Substitutions in a minibinder against a bacterial PadR family regulator

The target was a bacterial DNA-binding transcriptional regulator of the PadR family: MAFRGDTEALILATLSGGPQHGYEITRRVNGLDGMKIQDGQLYPILHRLESEGMITAEWVPQEGKPARKVYRLTEAGGKKLEEKRTDWETFASSVSALLAKPEVRNA

The starting binder had 86 residues: QKKYLYSEKEIEKMFKEIEKEHKAEYRSLKKYSGLSKEELINYFARMIEKQGKATVKVVAESQKKLFEEKFEELKERIKKFIREDQ

Predicted starting complex, target first:
Amino acid sequence: MAFRGDTEALILATLSGGPQHGYEITRRVNGLDGMKIQDGQLYPILHRLESEGMITAEWVPQEGKPARKVYRLTEAGGKKLEEKRTDWETFASSVSALLAKPEVRNA
Amino acid sequence: QKKYLYSEKEIEKMFKEIEKEHKAEYRSLKKYSGLSKEELINYFARMIEKQGKATVKVVAESQKKLFEEKFEELKERIKKFIREDQ
């Protein structure tokens, strides 16, 4: 089951636990059943989130390798993620109630 | 803190991989982002400059100038690649 196609929300969620580089973001999103970031879609989404101020990036030095680009959530990104989490929780509760509905009438 | 000294072979391999990664990101942004050629050129120039500054911090003092030159050359190669890619 796909998370309503909101790949941006999933990316923000991967960053809530701390800074990540692009490979880890993709790995974590694609680890969800039925989820796959489409070929070539990661960088445009990251660029858009960065331009909107939801994430920021820095180049982090590495031992024996070139510096790598690491993304992190901004304060605005954290607020956006919380909105999306609340919306999801409301929706999931409604679905759960529907799936467990008592349908028998006593009339 | 600890500084790393690189062989010529290691440097060559490193910059080949860096260039490959930037080109892959460029192709993705070109295809899906709606950014203009000028915007793409400016974006990659800035990213390569930032990557270079961060990388040089951990390079042995004797090699810092060499790495700075290699990043400048990479930046110019990527700008040319983008400019010619139509």

The site had a helical part (target D39, G40, Y43, P44, H47 and E50), a strand part (target W59, K69 and Y71) and a loop running from target P61 to A67. The binder covered it with two helices and nearby loops. All structures and binding changes were computed, not measured in the laboratory. Each mutant was compared with the parent sequence, meaning the best design up to that point. Substitutions always refer to the binder.

Mutant 1 was Y32G/T55Q. Binder Y32, in the first helix, lay against target G40, Q41 and P44, and T55, in the second, hydrogen-bonded to the target A67 backbone. The complex was predicted to form more readily, and this mutant became the parent sequence. G32 only grazed target P44, while Q55 kept the hydrogen bond and added contact with target P66. Glutamine's longer reach may have helped, as may removal of the bulky tyrosine.

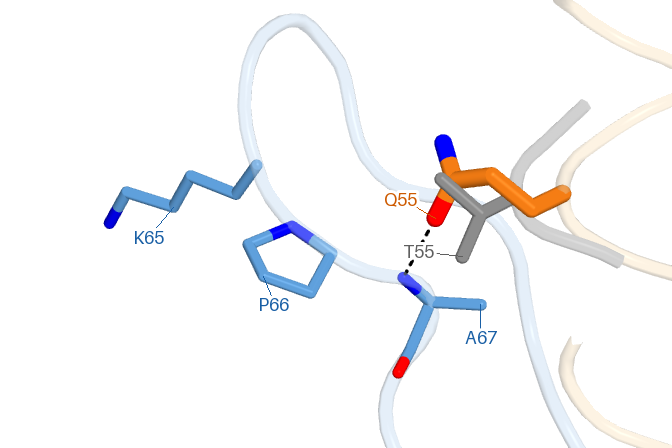
T55Q beside target K65, P66 and A67, with the old side chain gray, the new one orange and target residues blue. Dashes in these pictures mark polar contacts in a single prediction; the text goes by what most predictions agree on, which may be fewer bonds.

Mutant 2, I18K/L35G, replaced a first-helix isoleucine resting on target P66 and a loop leucine resting on target H47. In silico, the pair lowered affinity sharply. No reliable bound arrangement emerged, so new contacts could not be assigned. Giving up hydrophobic side chains at both ends of the site was a plausible cause.

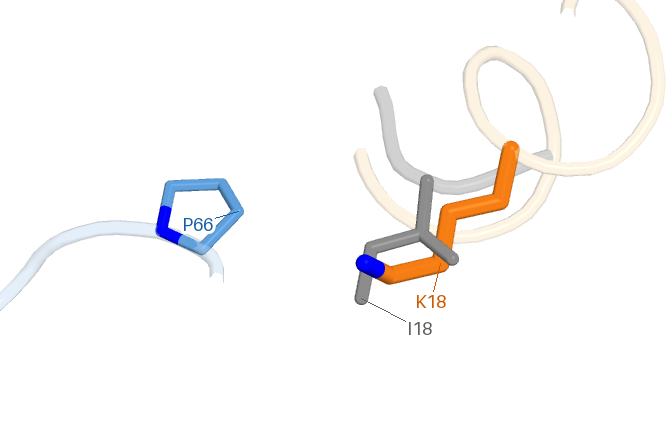
I18K with target P66.

Mutant 3, Y43N/M47I, altered the second helix. Binder Y43 lay against target H47 and hydrogen-bonded to target K69, and the backbone of binder M47 hydrogen-bonded to target W59. The modelled grip loosened greatly. N43 hydrogen-bonded to target H47 but no longer reached K69, and I47 rested on target W59. Binder K50 and Q55 lost their packing on target W59 and P66, respectively. Asparagine was probably too short to span the helical and strand parts as tyrosine had.

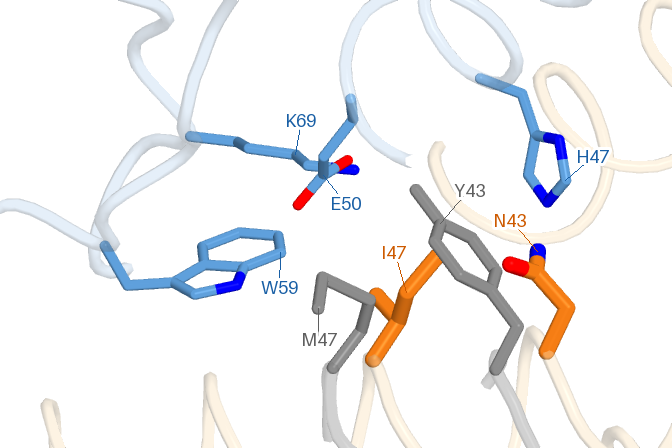
Y43N/M47I with target H47, E50, W59 and K69.

In mutant 4, Y6K/G32L, the original loop tyrosine touched target G64 and the glycine scarcely met target P44. Predicted binding declined. K6 kept contact with target G64 and hydrogen-bonded to its backbone, and L32 settled against target G40 and P44, but binder Y4 lost target E63. The added contacts did not explain the decline, although it was consistent with bulk being unwelcome at binder position 32.

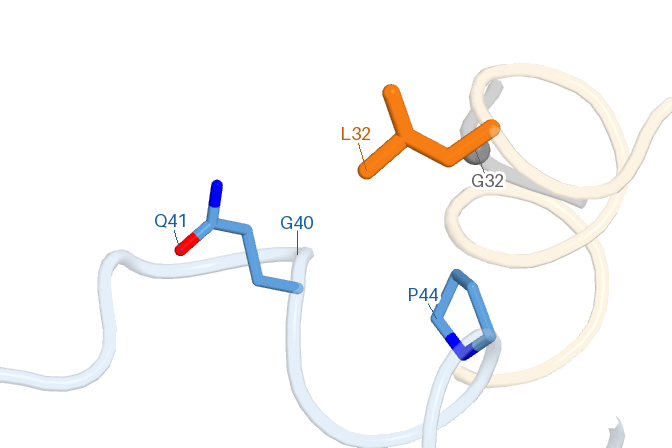
G32L with target G40, Q41 and P44.

Mutant 5, L35N/Y43H, changed two binder residues that lay against target H47, the tyrosine also bonding to target K69. Computed affinity fell steeply. N35 hydrogen-bonded to target H47 and H43 rested against it, but the link to K69 was gone, as was the bond from binder Q51 to the target A67 backbone. As in mutant 3, a polar contact with the histidine seemed a poor replacement for larger side chains.

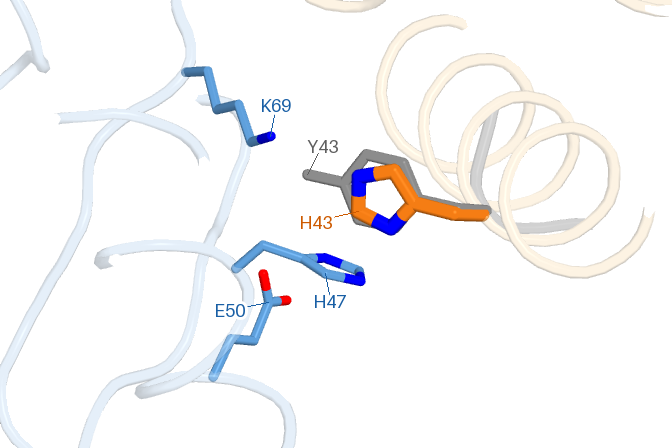
Y43H with target H47, E50 and K69.

Mutant 6 was Y6T/S28N. Binder Y6 touched target G64, while S28, in the first helix, touched target Y43 and hydrogen-bonded to the target D39 backbone. The complex was expected to form about as readily, and the parent was kept. T6 made no lasting contact, and N28 lay against target D39, G40 and Y43 without the hydrogen bond. Both lost interactions appeared dispensable, though new bonds from binder K50 and Q55 to the target backbone may have compensated.

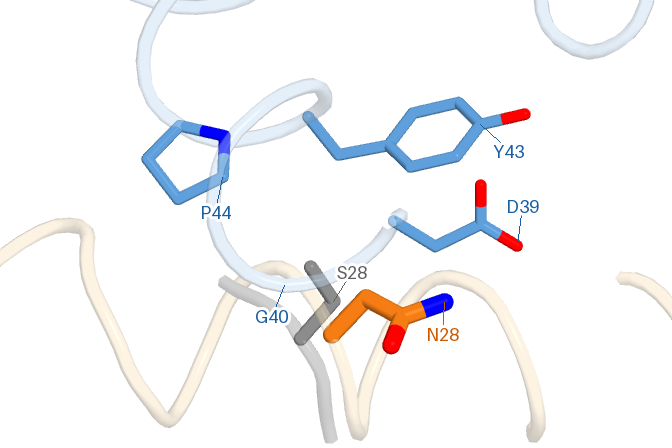
S28N with target D39, G40, Y43 and P44.

Mutant 7, Y4N/L29H, replaced a loop tyrosine on target E63 and a first-helix leucine spanning target Y43, P44 and H47. In silico, affinity dropped. N4 only brushed target G64, and H29 retained target Y43 and H47 but not P44. The polar histidine may have suited this cluster of rings less well than leucine, although the substitutions were not separated.

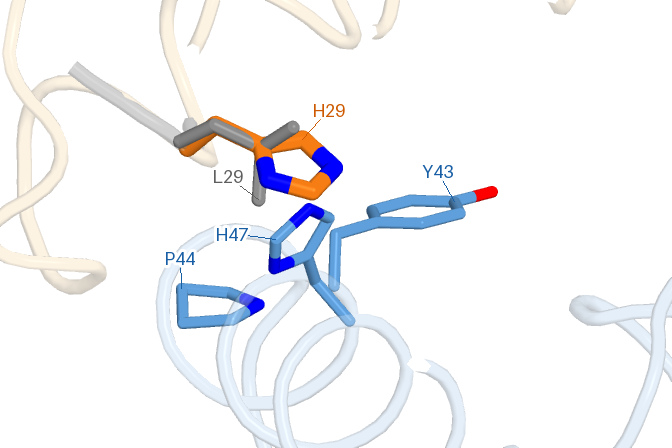
L29H with target Y43, P44 and H47.

Mutant 8, L29I/Q51N, changed the same leucine and a second-helix glutamine that lay on target W59 and hydrogen-bonded to the target A67 backbone. The modelled grip was essentially unchanged. I29 touched only target Y43, and N51 stayed on target W59 without the hydrogen bond. A new bond between binder Y43 and target E50 may have offset these losses. The parent was retained.

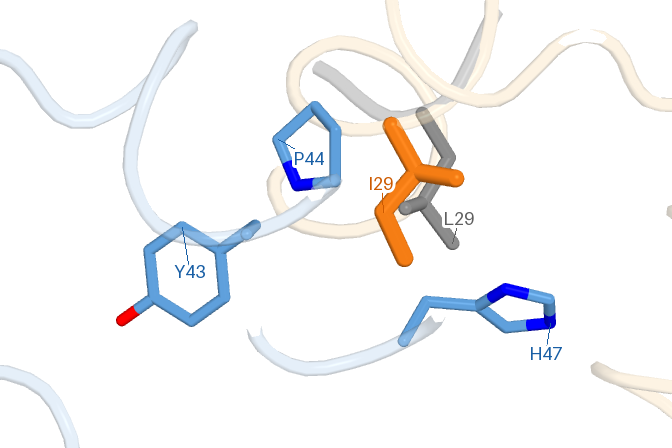
L29I with target Y43, P44 and H47.

In mutant 9, L29M/M47T, the leucine on target Y43, P44 and H47 was exchanged along with the methionine whose backbone bonded to target W59. Predicted binding held steady, leaving the parent in place. M29 preserved the leucine's contacts, as suited a flexible hydrophobic side chain. T47 barely reached target W59 and K69, and binder E25 lost a salt bridge to target K69. Binder position 47 thus seemed not to need a long side chain.

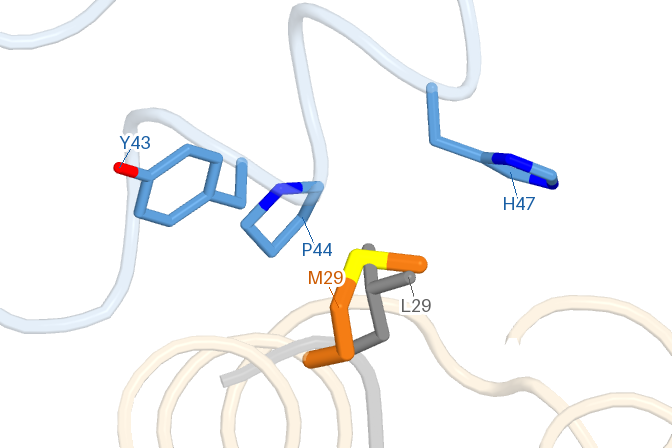
L29M with target Y43, P44 and H47.

Mutant 10, Q51Y/Q55L, replaced both glutamines that hydrogen-bonded to the target A67 backbone; Q51 also touched target W59, and Q55 target P66. Computed affinity fell sharply, and the model could not place the binder with confidence. Mutant 8 had tolerated losing one of these bonds, so losing both, or crowding by the tyrosine, was a likelier explanation.

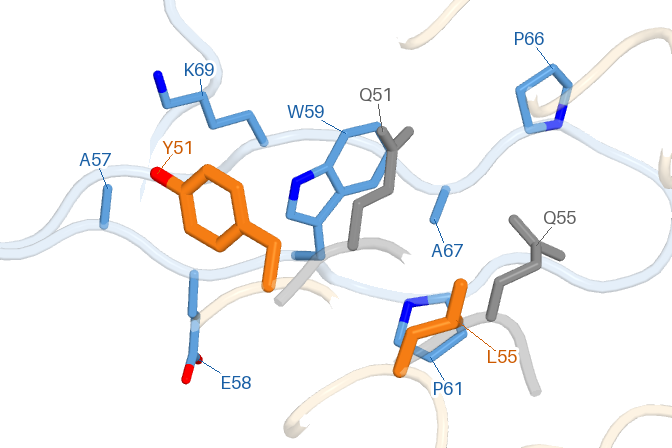
Q51Y/Q55L with target A57, E58, W59, P61, P66, A67 and K69.

Mutant 11 was Y6I/Q55W. The tyrosine touched target G64, and the glutamine engaged target P66 and the A67 backbone. The complex was predicted to form about as readily, so the parent stood. I6 had no persistent contact, while W55 lay against target P61 and A67, and binder E21 gained target P66. The broad indole ring may have made up in packing for the lost hydrogen bond.

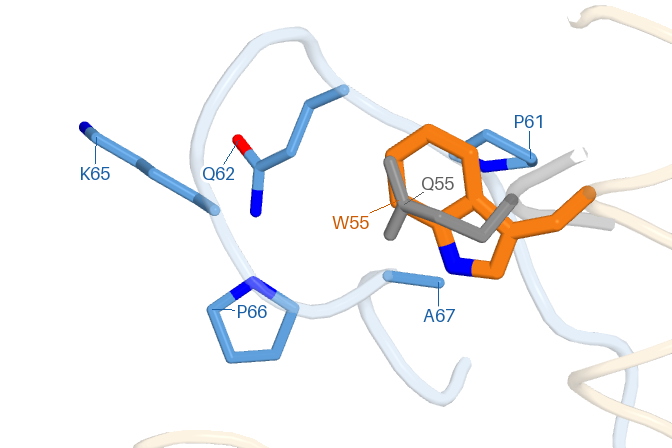
Q55W with target P61, Q62, K65, P66 and A67.

Mutant 12, S28A/K50E, changed the serine that touched target Y43 and bonded to the target D39 backbone, and a second-helix lysine lying on target W59. In silico, affinity rose, and this mutant became the parent sequence. A28 kept contact with target Y43, and binder E50 only grazed target W59. No new contact accounted for the gain. Alanine's preference for helices or the charge reversal could have contributed.

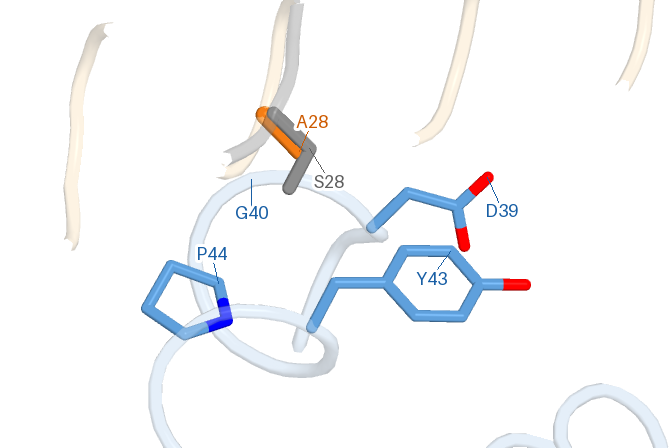
S28A with target D39, G40, Y43 and P44.

Mutant 13, I18F/E25A, replaced first-helix residues resting on target P66 and Y43, respectively. The modelled grip loosened markedly. F18 stayed on the proline, but A25 made no stable contact, and binder Q51 lost its bond to the target A67 backbone. A new salt bridge from binder K2 to target E63 evidently did not compensate. The larger ring may have shifted the target loop, or the glutamate may have been missed near target K69.

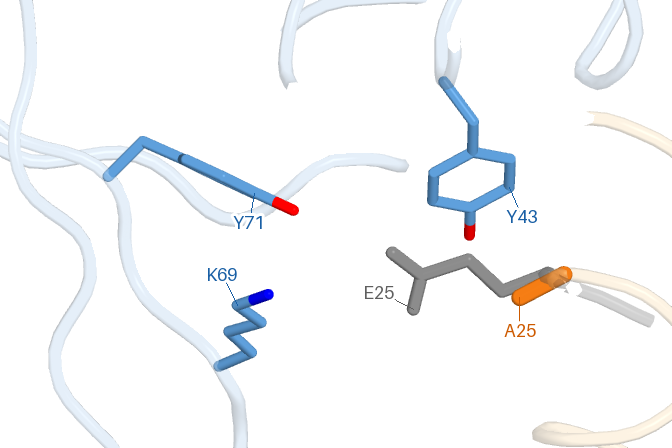
E25A with target Y43, K69 and Y71.

In mutant 14, K3L/M47E, the loop lysine had no steady contact, and the methionine in this parent lay against target W59 and K69. Predicted binding held level, and neither substitution was kept. L3 also stayed clear of the target. E47 maintained the packing and formed a salt bridge with target K69, whose benefit may have been cancelled by the cost of drawing charged groups out of water.

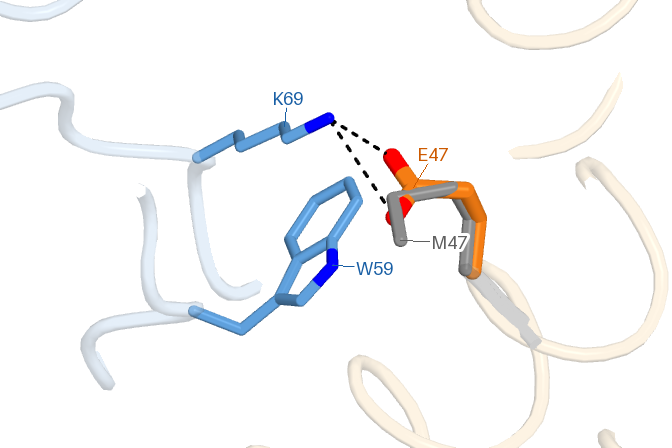
M47E with target W59 and K69.

Mutant 15, A28G/A54D, replaced a first-helix alanine on target Y43 and a second-helix alanine on target W59. Computed affinity fell. G28 only skimmed target D39, G40, Y43 and P44, D54 stayed against target W59, and binder S33 gained target P44. Both new residues favor helices less than alanine, and aspartate put a charge against an aromatic ring, so either could have been responsible.

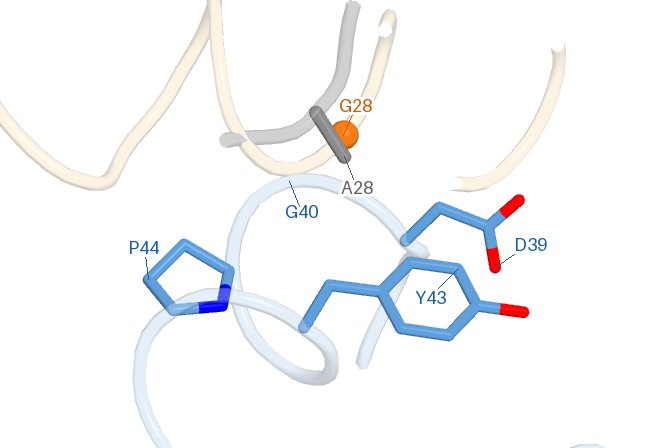
A28G with target D39, G40, Y43 and P44.

Mutant 16 was Y4R/R46E. Binder Y4 lay on target E63 and G64, and R46, in the second helix, scarcely reached target E50. The complex was expected to form about as readily, and the parent was unchanged. R4 merely brushed target G64, forming no salt bridge with E63, and E46 had no lasting contact. Both positions appeared peripheral.

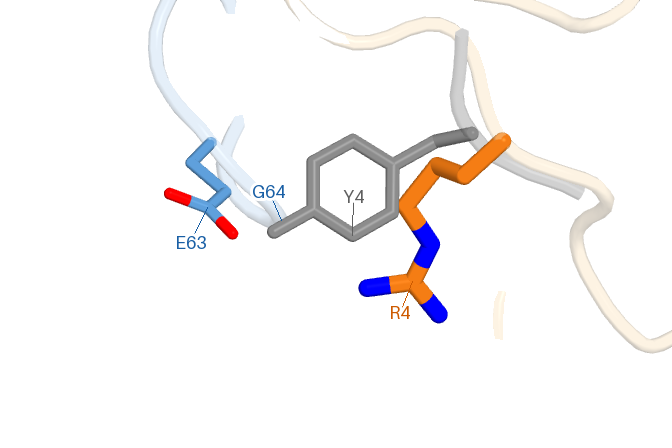
Y4R with target E63 and G64.

Mutant 17, E50Y/Q51F, changed the binder glutamate that grazed target W59 and the glutamine that lay on W59 and bonded to the target A67 backbone. In silico, affinity dropped steeply. Y50 still hardly touched target W59, and F51 met target W59 and A67 without a hydrogen bond. Binder E17 and H22 lost target P66 and W59, respectively. Together with mutants 8 and 10, this suggested that position 51 accepted a smaller amide but had little room for a ring.

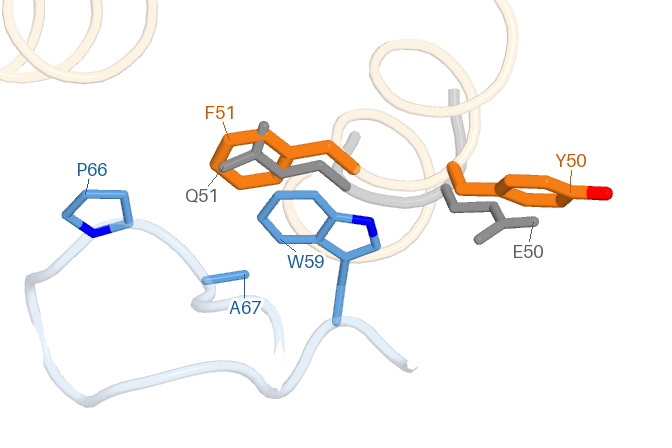
E50Y/Q51F with target W59, P66 and A67.

Mutant 18, M47E/Q55E, replaced the methionine on target W59 and K69 and the glutamine engaging target P66 and the A67 backbone. The modelled grip stayed much the same, as did the parent. E47 again paired with target K69, and E55 kept a backbone hydrogen bond but lost the proline. Both positions seemed to tolerate an acid without profiting from it.

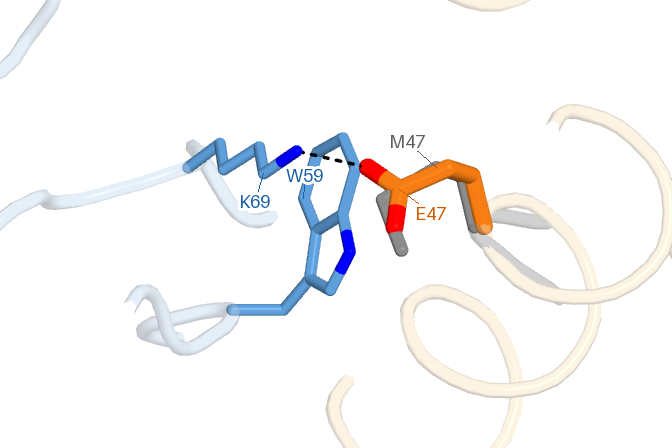
M47E with target W59 and K69.

In mutant 19, I18Q/E25Y, the original side chains rested on target P66 and Y43, respectively. Predicted binding declined greatly. Q18 and Y25 kept those partners, but binder E17 lost target P66 and binder L29 lost target Y43. The tyrosine may have displaced the leucine, or glutamine may have been too polar for the proline. As in mutant 13, the two positions changed together, so their roles remained unresolved.

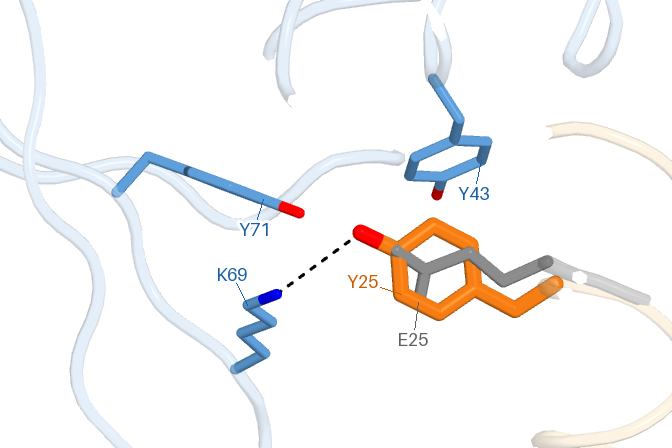
E25Y with target Y43, K69 and Y71.

The best design overall was mutant 12, which carried S28A/Y32G/K50E/T55Q. It had a confidently modelled interface and was predicted to bind better than the starting binder: QKKYLYSEKEIEKMFKEIEKEHKAEYRALKKGSGLSKEELINYFARMIEEQGKAQVKVVAESQKKLFEEKFEELKERIKKFIREDQ

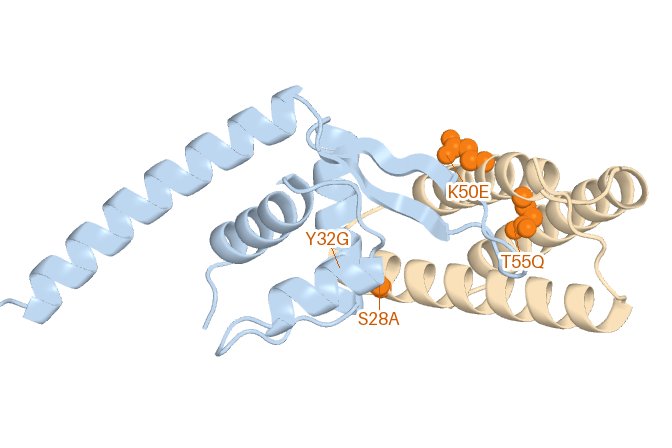
The whole final complex, with the target pale blue, the binder pale orange and side chains that differ from the start as orange spheres.

The predictions favored a binder that covered all three parts of the site, although paired substitutions left individual contributions uncertain. On the target helix, they favored a nonpolar, non-aromatic side chain at binder position 29 against target Y43, leucine at 35 against target H47, and tyrosine at 43 linking target H47 to K69. Binder E25 also lay on target Y43, and the best design had small residues nearby, alanine at 28 and glycine at 32. Around target W59 and the loop, the predictions favored isoleucine at binder position 18 on target P66, an amide at 51 and alanine at 54, with glutamate at 50 and glutamine at 55 in the best design. Binder M14, E17, H22 and V58 completed this surface but were not varied.

Binder positions 3, 4, 6, 46, 47 and 55 each accepted at least one quite different side chain, and a salt bridge from position 47 to target K69 brought no predicted gain. The changes to avoid were those found in the mutants with the weakest predicted binding: replacing I18 or E25, shortening L35 or binder Y43, and placing an aromatic ring at position 51.